# Mutating a minibinder against a bacterial putative intracellular protease/amidase

The binder covers a surface of helices and loops on its target, a putative intracellular protease/amidase from bacteria. A helical stretch offers leucine, isoleucine and methionine side chains interspersed with glutamates, and aromatic and basic residues lie around it.

Target sequence: MIVTSKILIIVTNSDLFEKVGYRTGLWLSELVEFWDIAEEAGYKMDIASPSGGKTPLDPESLLITEMGDAIGLRGSLSRRYEDKGFMSRLDNTLKVSDADPAGYDAIYMTGGHGVMFDFPKSASLAELTAGFYEAGKIVSAACHGPCGLLEVKLSDGTYLINGKQITGFSWKEEKLANRDEAVPFNLEEELQKRGGRYSKAMMPFGSHVVEDGLLITAQNPKSTKNLGQAVIKKLKELKEIDSLPKEMFL

The starting binder has 66 residues and three helices: GIKEKVKELKELRKKLYLGEATKEDKKRIIELVLELMDKHPEEPSDDDKMFFVFGLWNEAIELFNQ

Predicted starting complex, target first:
Amino acid sequence: MIVTSKILIIVTNSDLFEKVGYRTGLWLSELVEFWDIAEEAGYKMDIASPSGGKTPLDPESLLITEMGDAIGLRGSLSRRYEDKGFMSRLDNTLKVSDADPAGYDAIYMTGGHGVMFDFPKSASLAELTAGFYEAGKIVSAACHGPCGLLEVKLSDGTYLINGKQITGFSWKEEKLANRDEAVPFNLEEELQKRGGRYSKAMMPFGSHVVEDGLLITAQNPKSTKNLGQAVIKKLKELKEIDSLPKEMFL
Amino acid sequence: GIKEKVKELKELRKKLYLGEATKEDKKRIIELVLELMDKHPEEPSDDDKMFFVFGLWNEAIELFNQ
């Protein structure tokens, strides 16, 4: 079969903590770092969101760019943020209900607190994600993005994450971020309730990537580079299997 | 002192969350983060807030070191 060279990235539409009115949104580095790794590996990417259209940005995620500028260090995040062509993609995201797994080799759910208010409520995202997994395609998520897995059921009625090794933004990290009283749920605990075998780095904000077959998850924004590398490595492995002669499997 | 700077940072961070931070407020947040990271937190301070400050700085270093 012809394998496409596209990855579908999922971003939030939500800009507020509903009960306290704090601003939130996409954690920008989780988009940019993954994008750069995948693009370097030759992948094209589409960006979708539960409602389509505009993606708000978490205001704290933008401070990273400004801190780099203040000390004279400029990297890919600053370059992408200043690139109006790239940033305009976040104004016109696809709607997840319009996406089809057949067009992509992998799905990647980004984080930021905004995702907690829309990803788990999107039946279309849950159906799309199950479609990726059951088609033998990679399902990945970073930071709070694993909350988009909470309601994903496979065709047999079981949770996708049941019995799977998994990670996501830890409760200790949530307390250190001073958001434990503002979030709608304890992500770590909810992953465990669905049968996920949760693990986390020894130190908060340490890099942690967990791979269980087609499911690849990362704990926090610092983990995004290693997550992107793991996804690309798995994609290359899957393409090598598909290119083997059929008679080698007799 | 360090305690007063941490208190100022918390107040400015709240303005950021509420969408009320000015350009000058954001500049002051950056100055405070850089200053606190340079001094090392040796006093018994709010460790939760200092871990958050260190988290932001470590993330920035990772992104710029490629």

All structures and effects on binding described here are computed predictions, not measurements. Each step mutates the running best, and its mutations are carried forward only if the design improves.

## Step 1: L18V

L18V, in helix 1, leaves predicted binding about the same. Valine rests against target Y22 just as leucine does, which suggests that either aliphatic side chain can cover this ring. The starting design remains the running best.

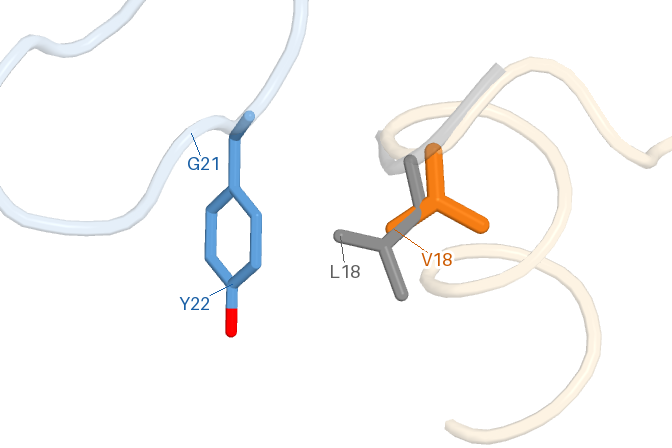
Binder L18V beside target G21 and Y22, with the old side chain gray, the new one orange and target residues blue. Throughout, dashed lines are the polar contacts of just the one model drawn; the description keeps to bonds found in a majority of the models.

## Step 2: F64Y

With F64Y in helix 3, the design is predicted to bind about as tightly as before. Phenylalanine lies against target G68, L73, R74 and G75, whereas the more polar tyrosine keeps only L73. The broader contact seems dispensable, but the swap gains nothing and is dropped.

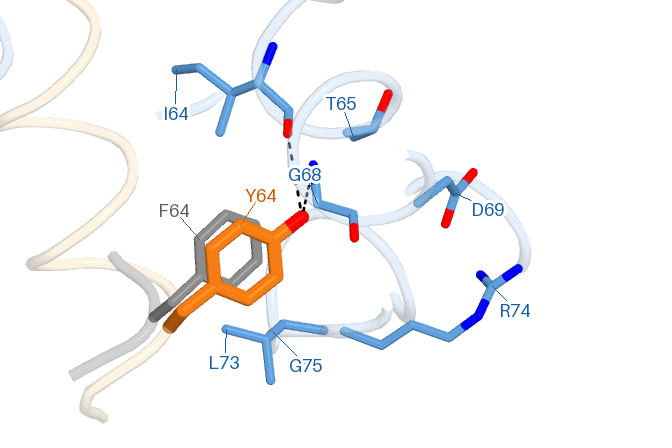
Binder F64Y near target G68, L73, R74 and G75.

## Step 3: K49D

The loop mutation K49D gives a design predicted to bind more tightly, and it becomes the running best. Neither side chain touches the target steadily, so direct contacts do not explain the gain. Elsewhere, binder F51, L56 and E59 gain contacts with target M203, E60 and W27, respectively. Reversing the charge may help seat helix 3.

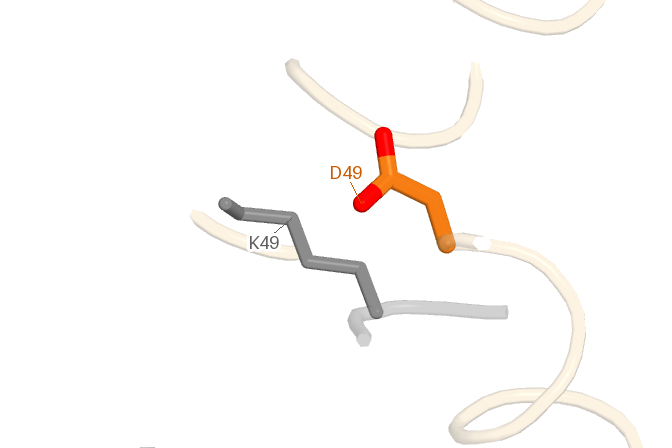
Binder K49D, with no target residue close enough to be drawn.

## Step 4: N58S

Predicted binding is essentially unchanged by N58S in helix 3. Asparagine has no steady partner, and serine only grazes target K222. Binder E62 loses its salt bridge to that lysine, while binder P44 and L63 gain contacts with target M203 and L77, perhaps in compensation. N58 stays.

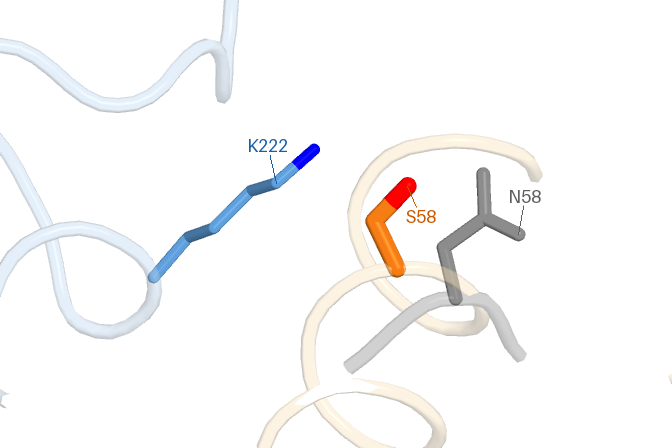
Binder N58S near target K222.

## Step 5: K10H, L16I and F52K

Combining K10H and L16I in helix 1 with F52K in helix 3 yields a design predicted to bind more weakly. Histidine loses the lysine's faint contact with target N178, and isoleucine preserves the contacts with target P59 and E60. Where F52 brushes target E60 and L176, lysine leans on L176 and hydrogen-bonds to N178. However, target E60 loses its hydrogen bond from binder Y17 and its contact with binder L56. Those losses may outweigh the new bond, though no single mutation can be blamed. All are discarded.

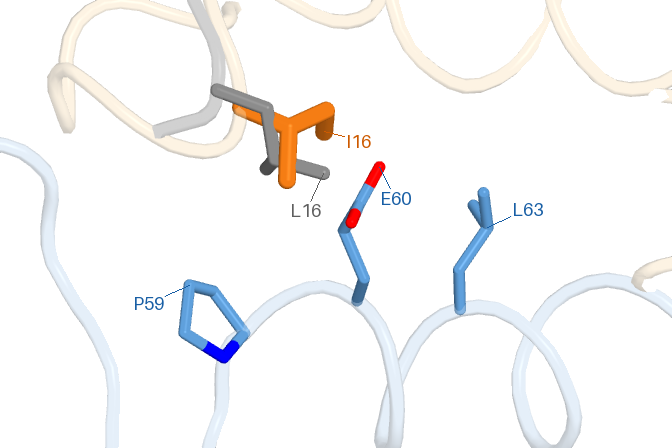
Binder L16I beside target P59, E60 and L63.

## Step 6: R13V, F64M and Q66M

With R13V, F64M and Q66M together, the binder is predicted to bind far more weakly, and none is kept. It cannot be placed reliably on the target, so its new contacts are unknown. In the running best, R13 in helix 1 forms a salt bridge with target E60 and a hydrogen bond to the backbone of target A177. F64 covers the patch around target L73, and the terminal Q66 meets target K225. Valine's short reach is one plausible cause.

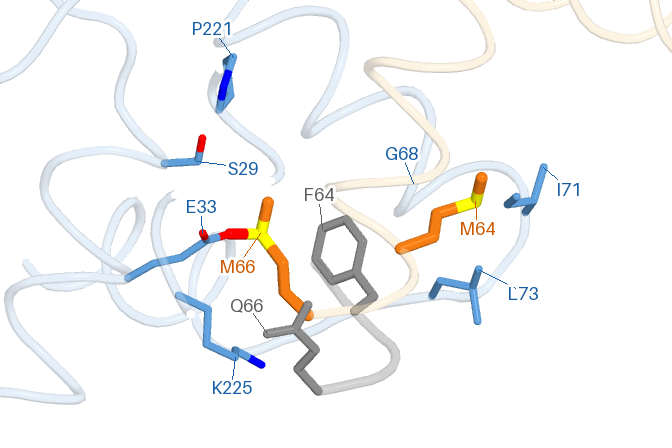
Binder F64M and Q66M, with target E33, G68, L73 and K225 among the surrounding residues.

## Step 7: V33F

V33F, in helix 2, makes little difference to predicted binding. Valine touches target M67, while the bulkier phenylalanine finds no lasting partner. Gains elsewhere, including a hydrogen bond from binder Q66 to target E33, may offset the loss. V33 is retained.

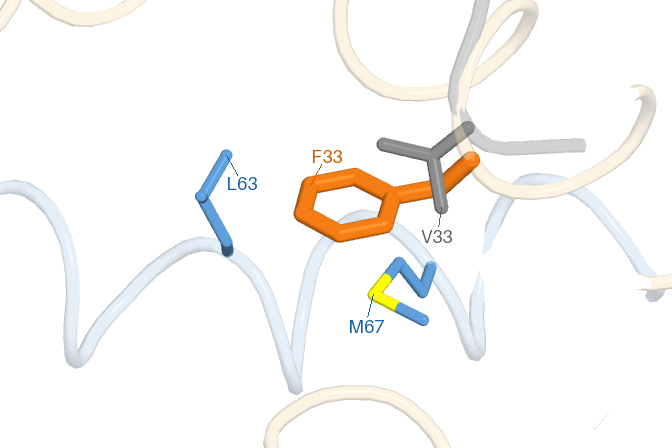
Binder V33F near target L63 and M67.

## Step 8: R13A and L63M

The design carrying R13A and L63M is predicted to bind far more weakly and is set aside. No trustworthy arrangement of the complex emerges. Alanine cannot reproduce the arginine's bonds to target E60 and A177, and methionine replaces a helix 3 leucine that touches target S29. As in step 6, shortening residue 13 is a suspect, but it is not tested alone.

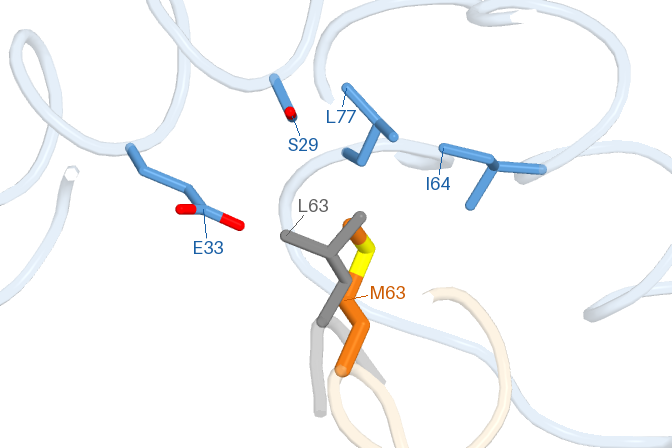
Binder L63M among target S29, E33, I64 and L77.

## Step 9: R13M, Y17W and K26R

R13M and Y17W in helix 1, joined by K26R in helix 2, produce a design predicted to bind more tightly. Methionine gives up the arginine's polar bonds but lies along target E60 and L63, and it removes a positive charge near target R179. The salt bridge at position 13 is therefore not essential here.

Tryptophan keeps the tyrosine's contacts with target Y22 and R179 and its hydrogen bonds to E60 and the R23 backbone, and also reaches N178. Where K26 only skims target L63 and E66, arginine settles against the leucine and forms a salt bridge with the glutamate. All three mutations enter the running best, although this step cannot divide the credit.

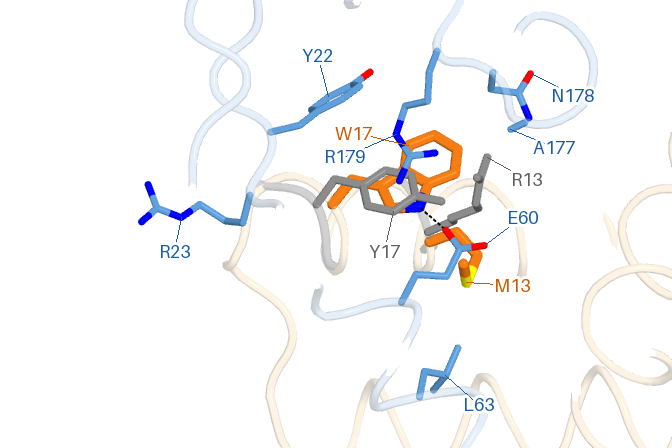
Binder Y17W and R13M with target Y22, R23, E60, L63, N178 and R179.

## Step 10: I30N

After I30N in helix 2, the binder is predicted to bind more weakly. Isoleucine spans target L63, E66 and M67, but asparagine retains only M67. The binder shifts, and its E59 loses a hydrogen bond to target W27. A polar amide probably suits this largely greasy patch poorly, and I30 stays.

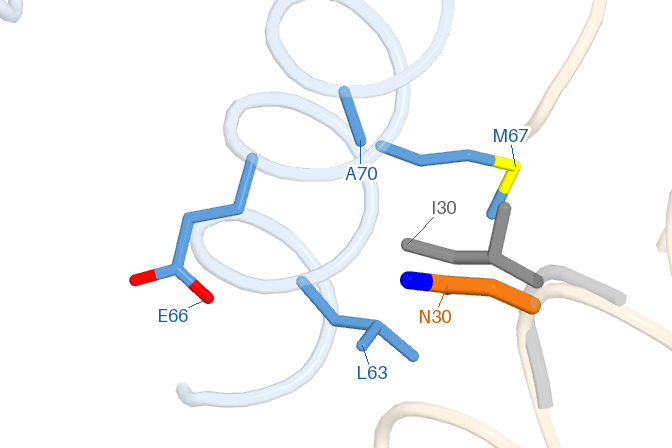
Binder I30N facing target L63, E66, M67 and A70.

## Step 11: R26K

The reversion R26K gives a design predicted to bind more weakly. Lysine still touches target L63 but lacks the salt bridge to target E66. This isolates one part of step 9: positive charge alone seems insufficient, perhaps because arginine's longer, forked side chain reaches the carboxylate more easily. R26 is kept.

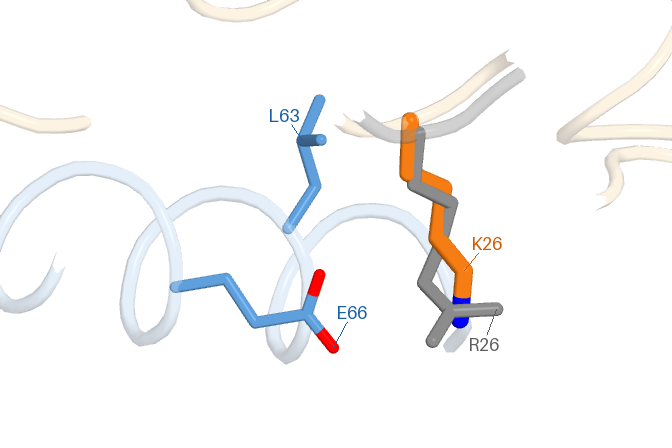
Binder R26K beside target L63 and E66.

## Step 12: F64T

With F64T, the design is predicted to bind more tightly and becomes the running best. Threonine keeps the contact with target L73 and gives up G68, R74 and G75. Tyrosine loses the same contacts without benefit, so they do not explain the gain. A smaller side chain may simply fit more comfortably beside this target loop.

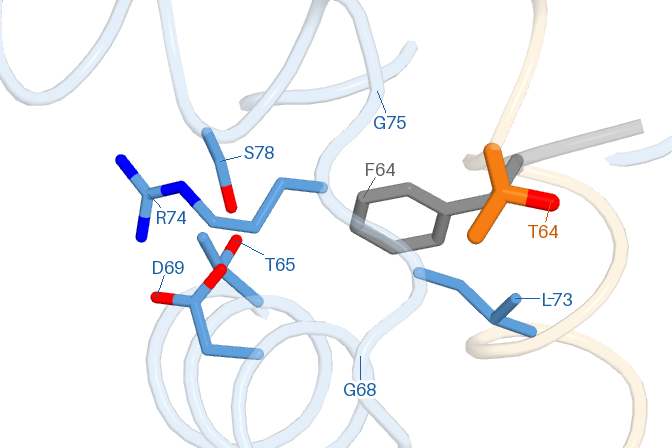
Binder F64T near target G68, L73, R74 and G75.

## Step 13: W17R and L63A

Pairing W17R with L63A leaves a binder predicted to bind far more weakly, and both are dropped. Arginine keeps the backbone hydrogen bond to target R23, which needs no particular side chain. It loses the bond to target E60 and the contact with N178, however, and puts positive charge beside target R179. At binder position 63, alanine retains target L77 but loses S29 and E33. Charge repulsion and poorer packing could both contribute.

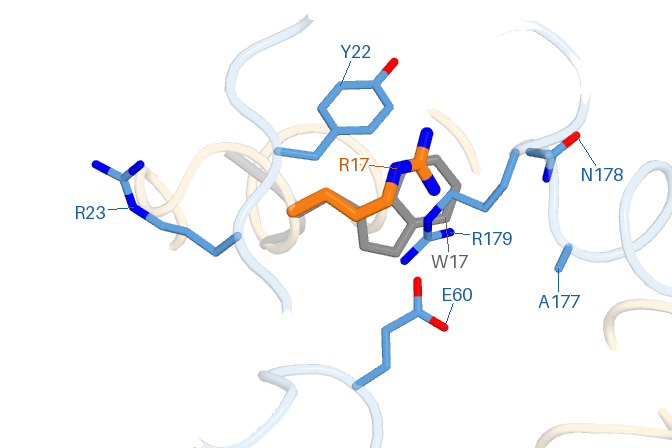
Binder W17R with target Y22, R23, E60, N178 and R179.

## Step 14: W17M, D46K and E59F

The combination of W17M, D46K and E59F is predicted to bind more weakly. Methionine holds on to target Y22 and the R23 backbone but loses E60, N178 and R179. In the binder's loop, D46K removes a salt bridge to target K172 and a contact with L176. In helix 3, phenylalanine keeps target W27 and I64 and adds F205, but cannot make the glutamate's hydrogen bond to W27. The binder also shifts. Each mutation removes a polar interaction, so any could be responsible, and none is carried forward.

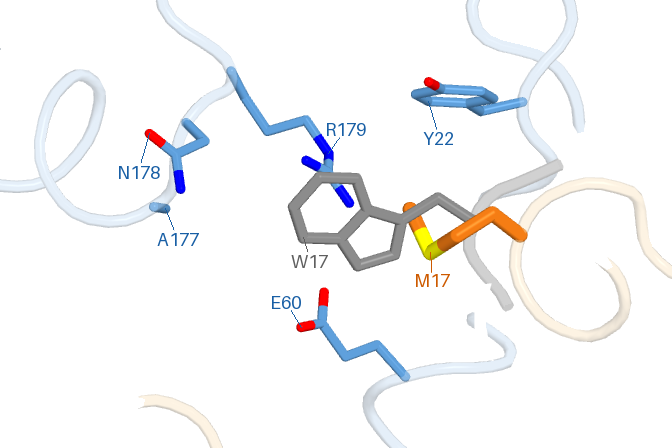
Binder W17M near target Y22, E60, N178 and R179.

## Step 15: G55A and E62D

With G55A and E62D in helix 3, the binder is predicted to bind more tightly, and both join the running best. Residue 55 has no steady target contact before or after. Aspartate preserves the salt bridge to target K222 without lying against it as glutamate does. The contacts offer no clear explanation. Alanine generally stabilizes a helix relative to glycine, which may help, but neither mutation is tested separately.

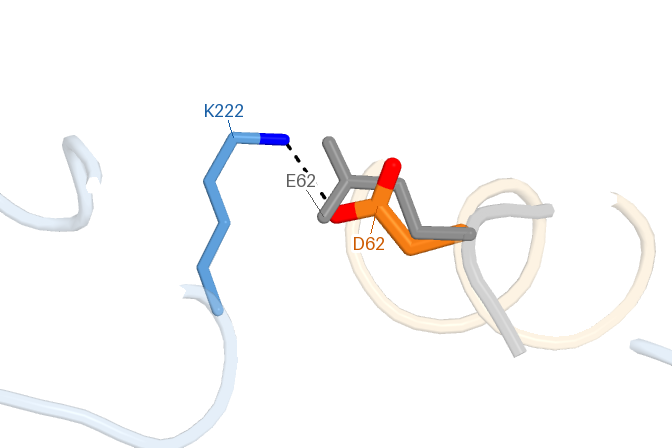
Binder E62D beside target K222.

## Step 16: F52Y

F52Y leaves the design predicted to bind about equally well. Phenylalanine makes only glancing contact with target L176 and N178, and tyrosine adds a similarly light touch on E60. The hydroxyl appears to find little to do, and F52 stays.

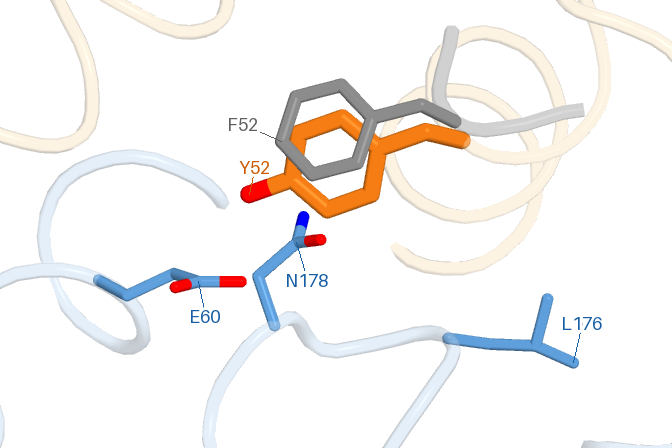
Binder F52Y near target E60, L176 and N178.

## Step 17: N58S

Tried on the current running best, N58S again has no appreciable effect on predicted binding. This time asparagine grazes target K222 and serine has no steady contact, suggesting a peripheral position. The mutation is not kept.

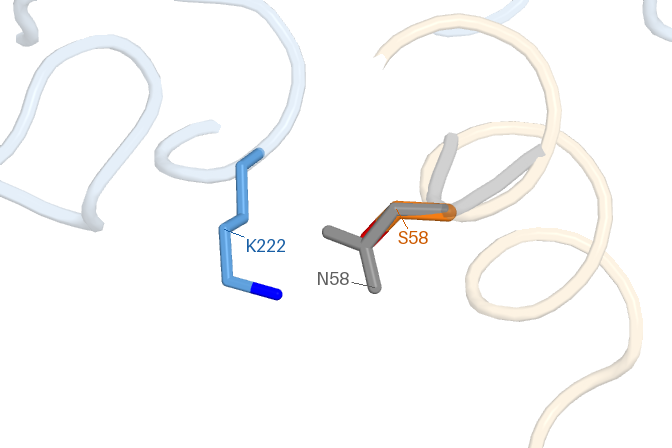
Binder N58S alongside target K222.

## Step 18: E59I and L63A

A binder with E59I and L63A is predicted to bind far more weakly, so both are discarded. Isoleucine keeps target I64 but loses the glutamate's contact and hydrogen bond with target W27. Binder L63 sits against target I64 and L77, which alanine scarcely reaches. Together the mutations probably loosen the hold of helix 3, though their shares are unknown.

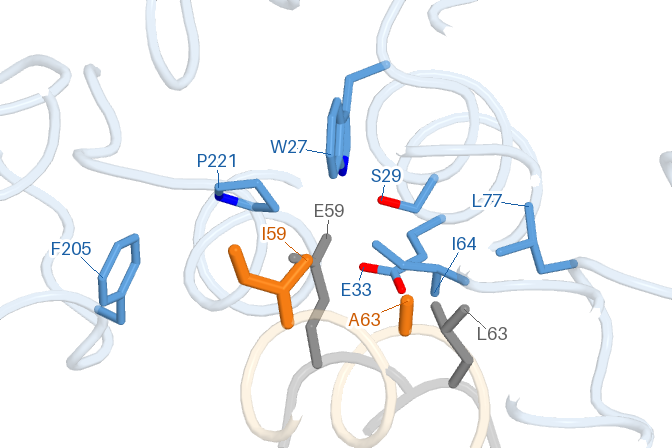
Binder E59I and L63A among target W27, S29, E33, I64 and L77.

## The resulting design

The overall best is the design from step 15. It carries R13M, Y17W, K26R, K49D, G55A, E62D and F64T, and is predicted to bind far more tightly than the start.

Final sequence: GIKEKVKELKELMKKLWLGEATKEDRKRIIELVLELMDKHPEEPSDDDDMFFVFALWNEAIDLTNQ

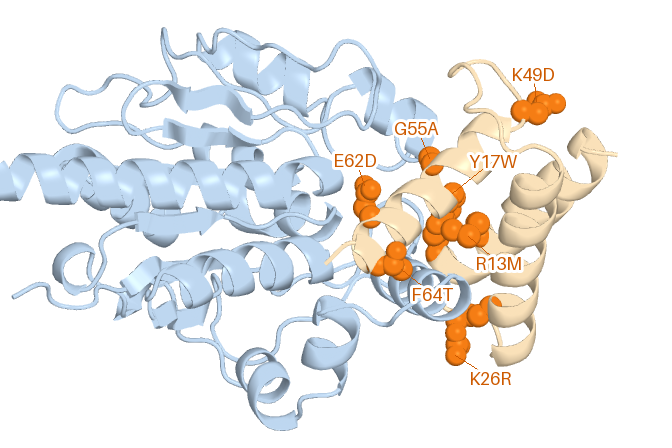
The whole final complex, with the target pale blue, the binder pale orange and the side chains that differ from the start as orange spheres.

## What this target wants from a binder

In helix 1, the predictions favor an aromatic hydrogen-bond donor at position 17, lying against target Y22 and R179 and bonding to E60. They also favor a long side chain at 13 beside target E60, and it need not be charged. Both preferences are inferred from combined mutations.

In helix 2, single mutations give firmer evidence. Arginine is favored over lysine at 26, opposite target E66, and hydrophobic isoleucine over asparagine at 30, against target L63 and M67.

Further along, the best design sets acidic residues at 46, 59 and 62 against target K172, W27 and K222, respectively, and leucine at 63 against target I64 and L77. The predictions also favor threonine over an aromatic ring at 64, and aspartate over lysine at 49, despite its lack of steady contact.

The changes to avoid, as far as combined mutations can show, are shortening binder residue 13 or 63, introducing positive charge beside target R179 or K172, and trading the hydrogen bond to target W27 for a purely hydrophobic side chain.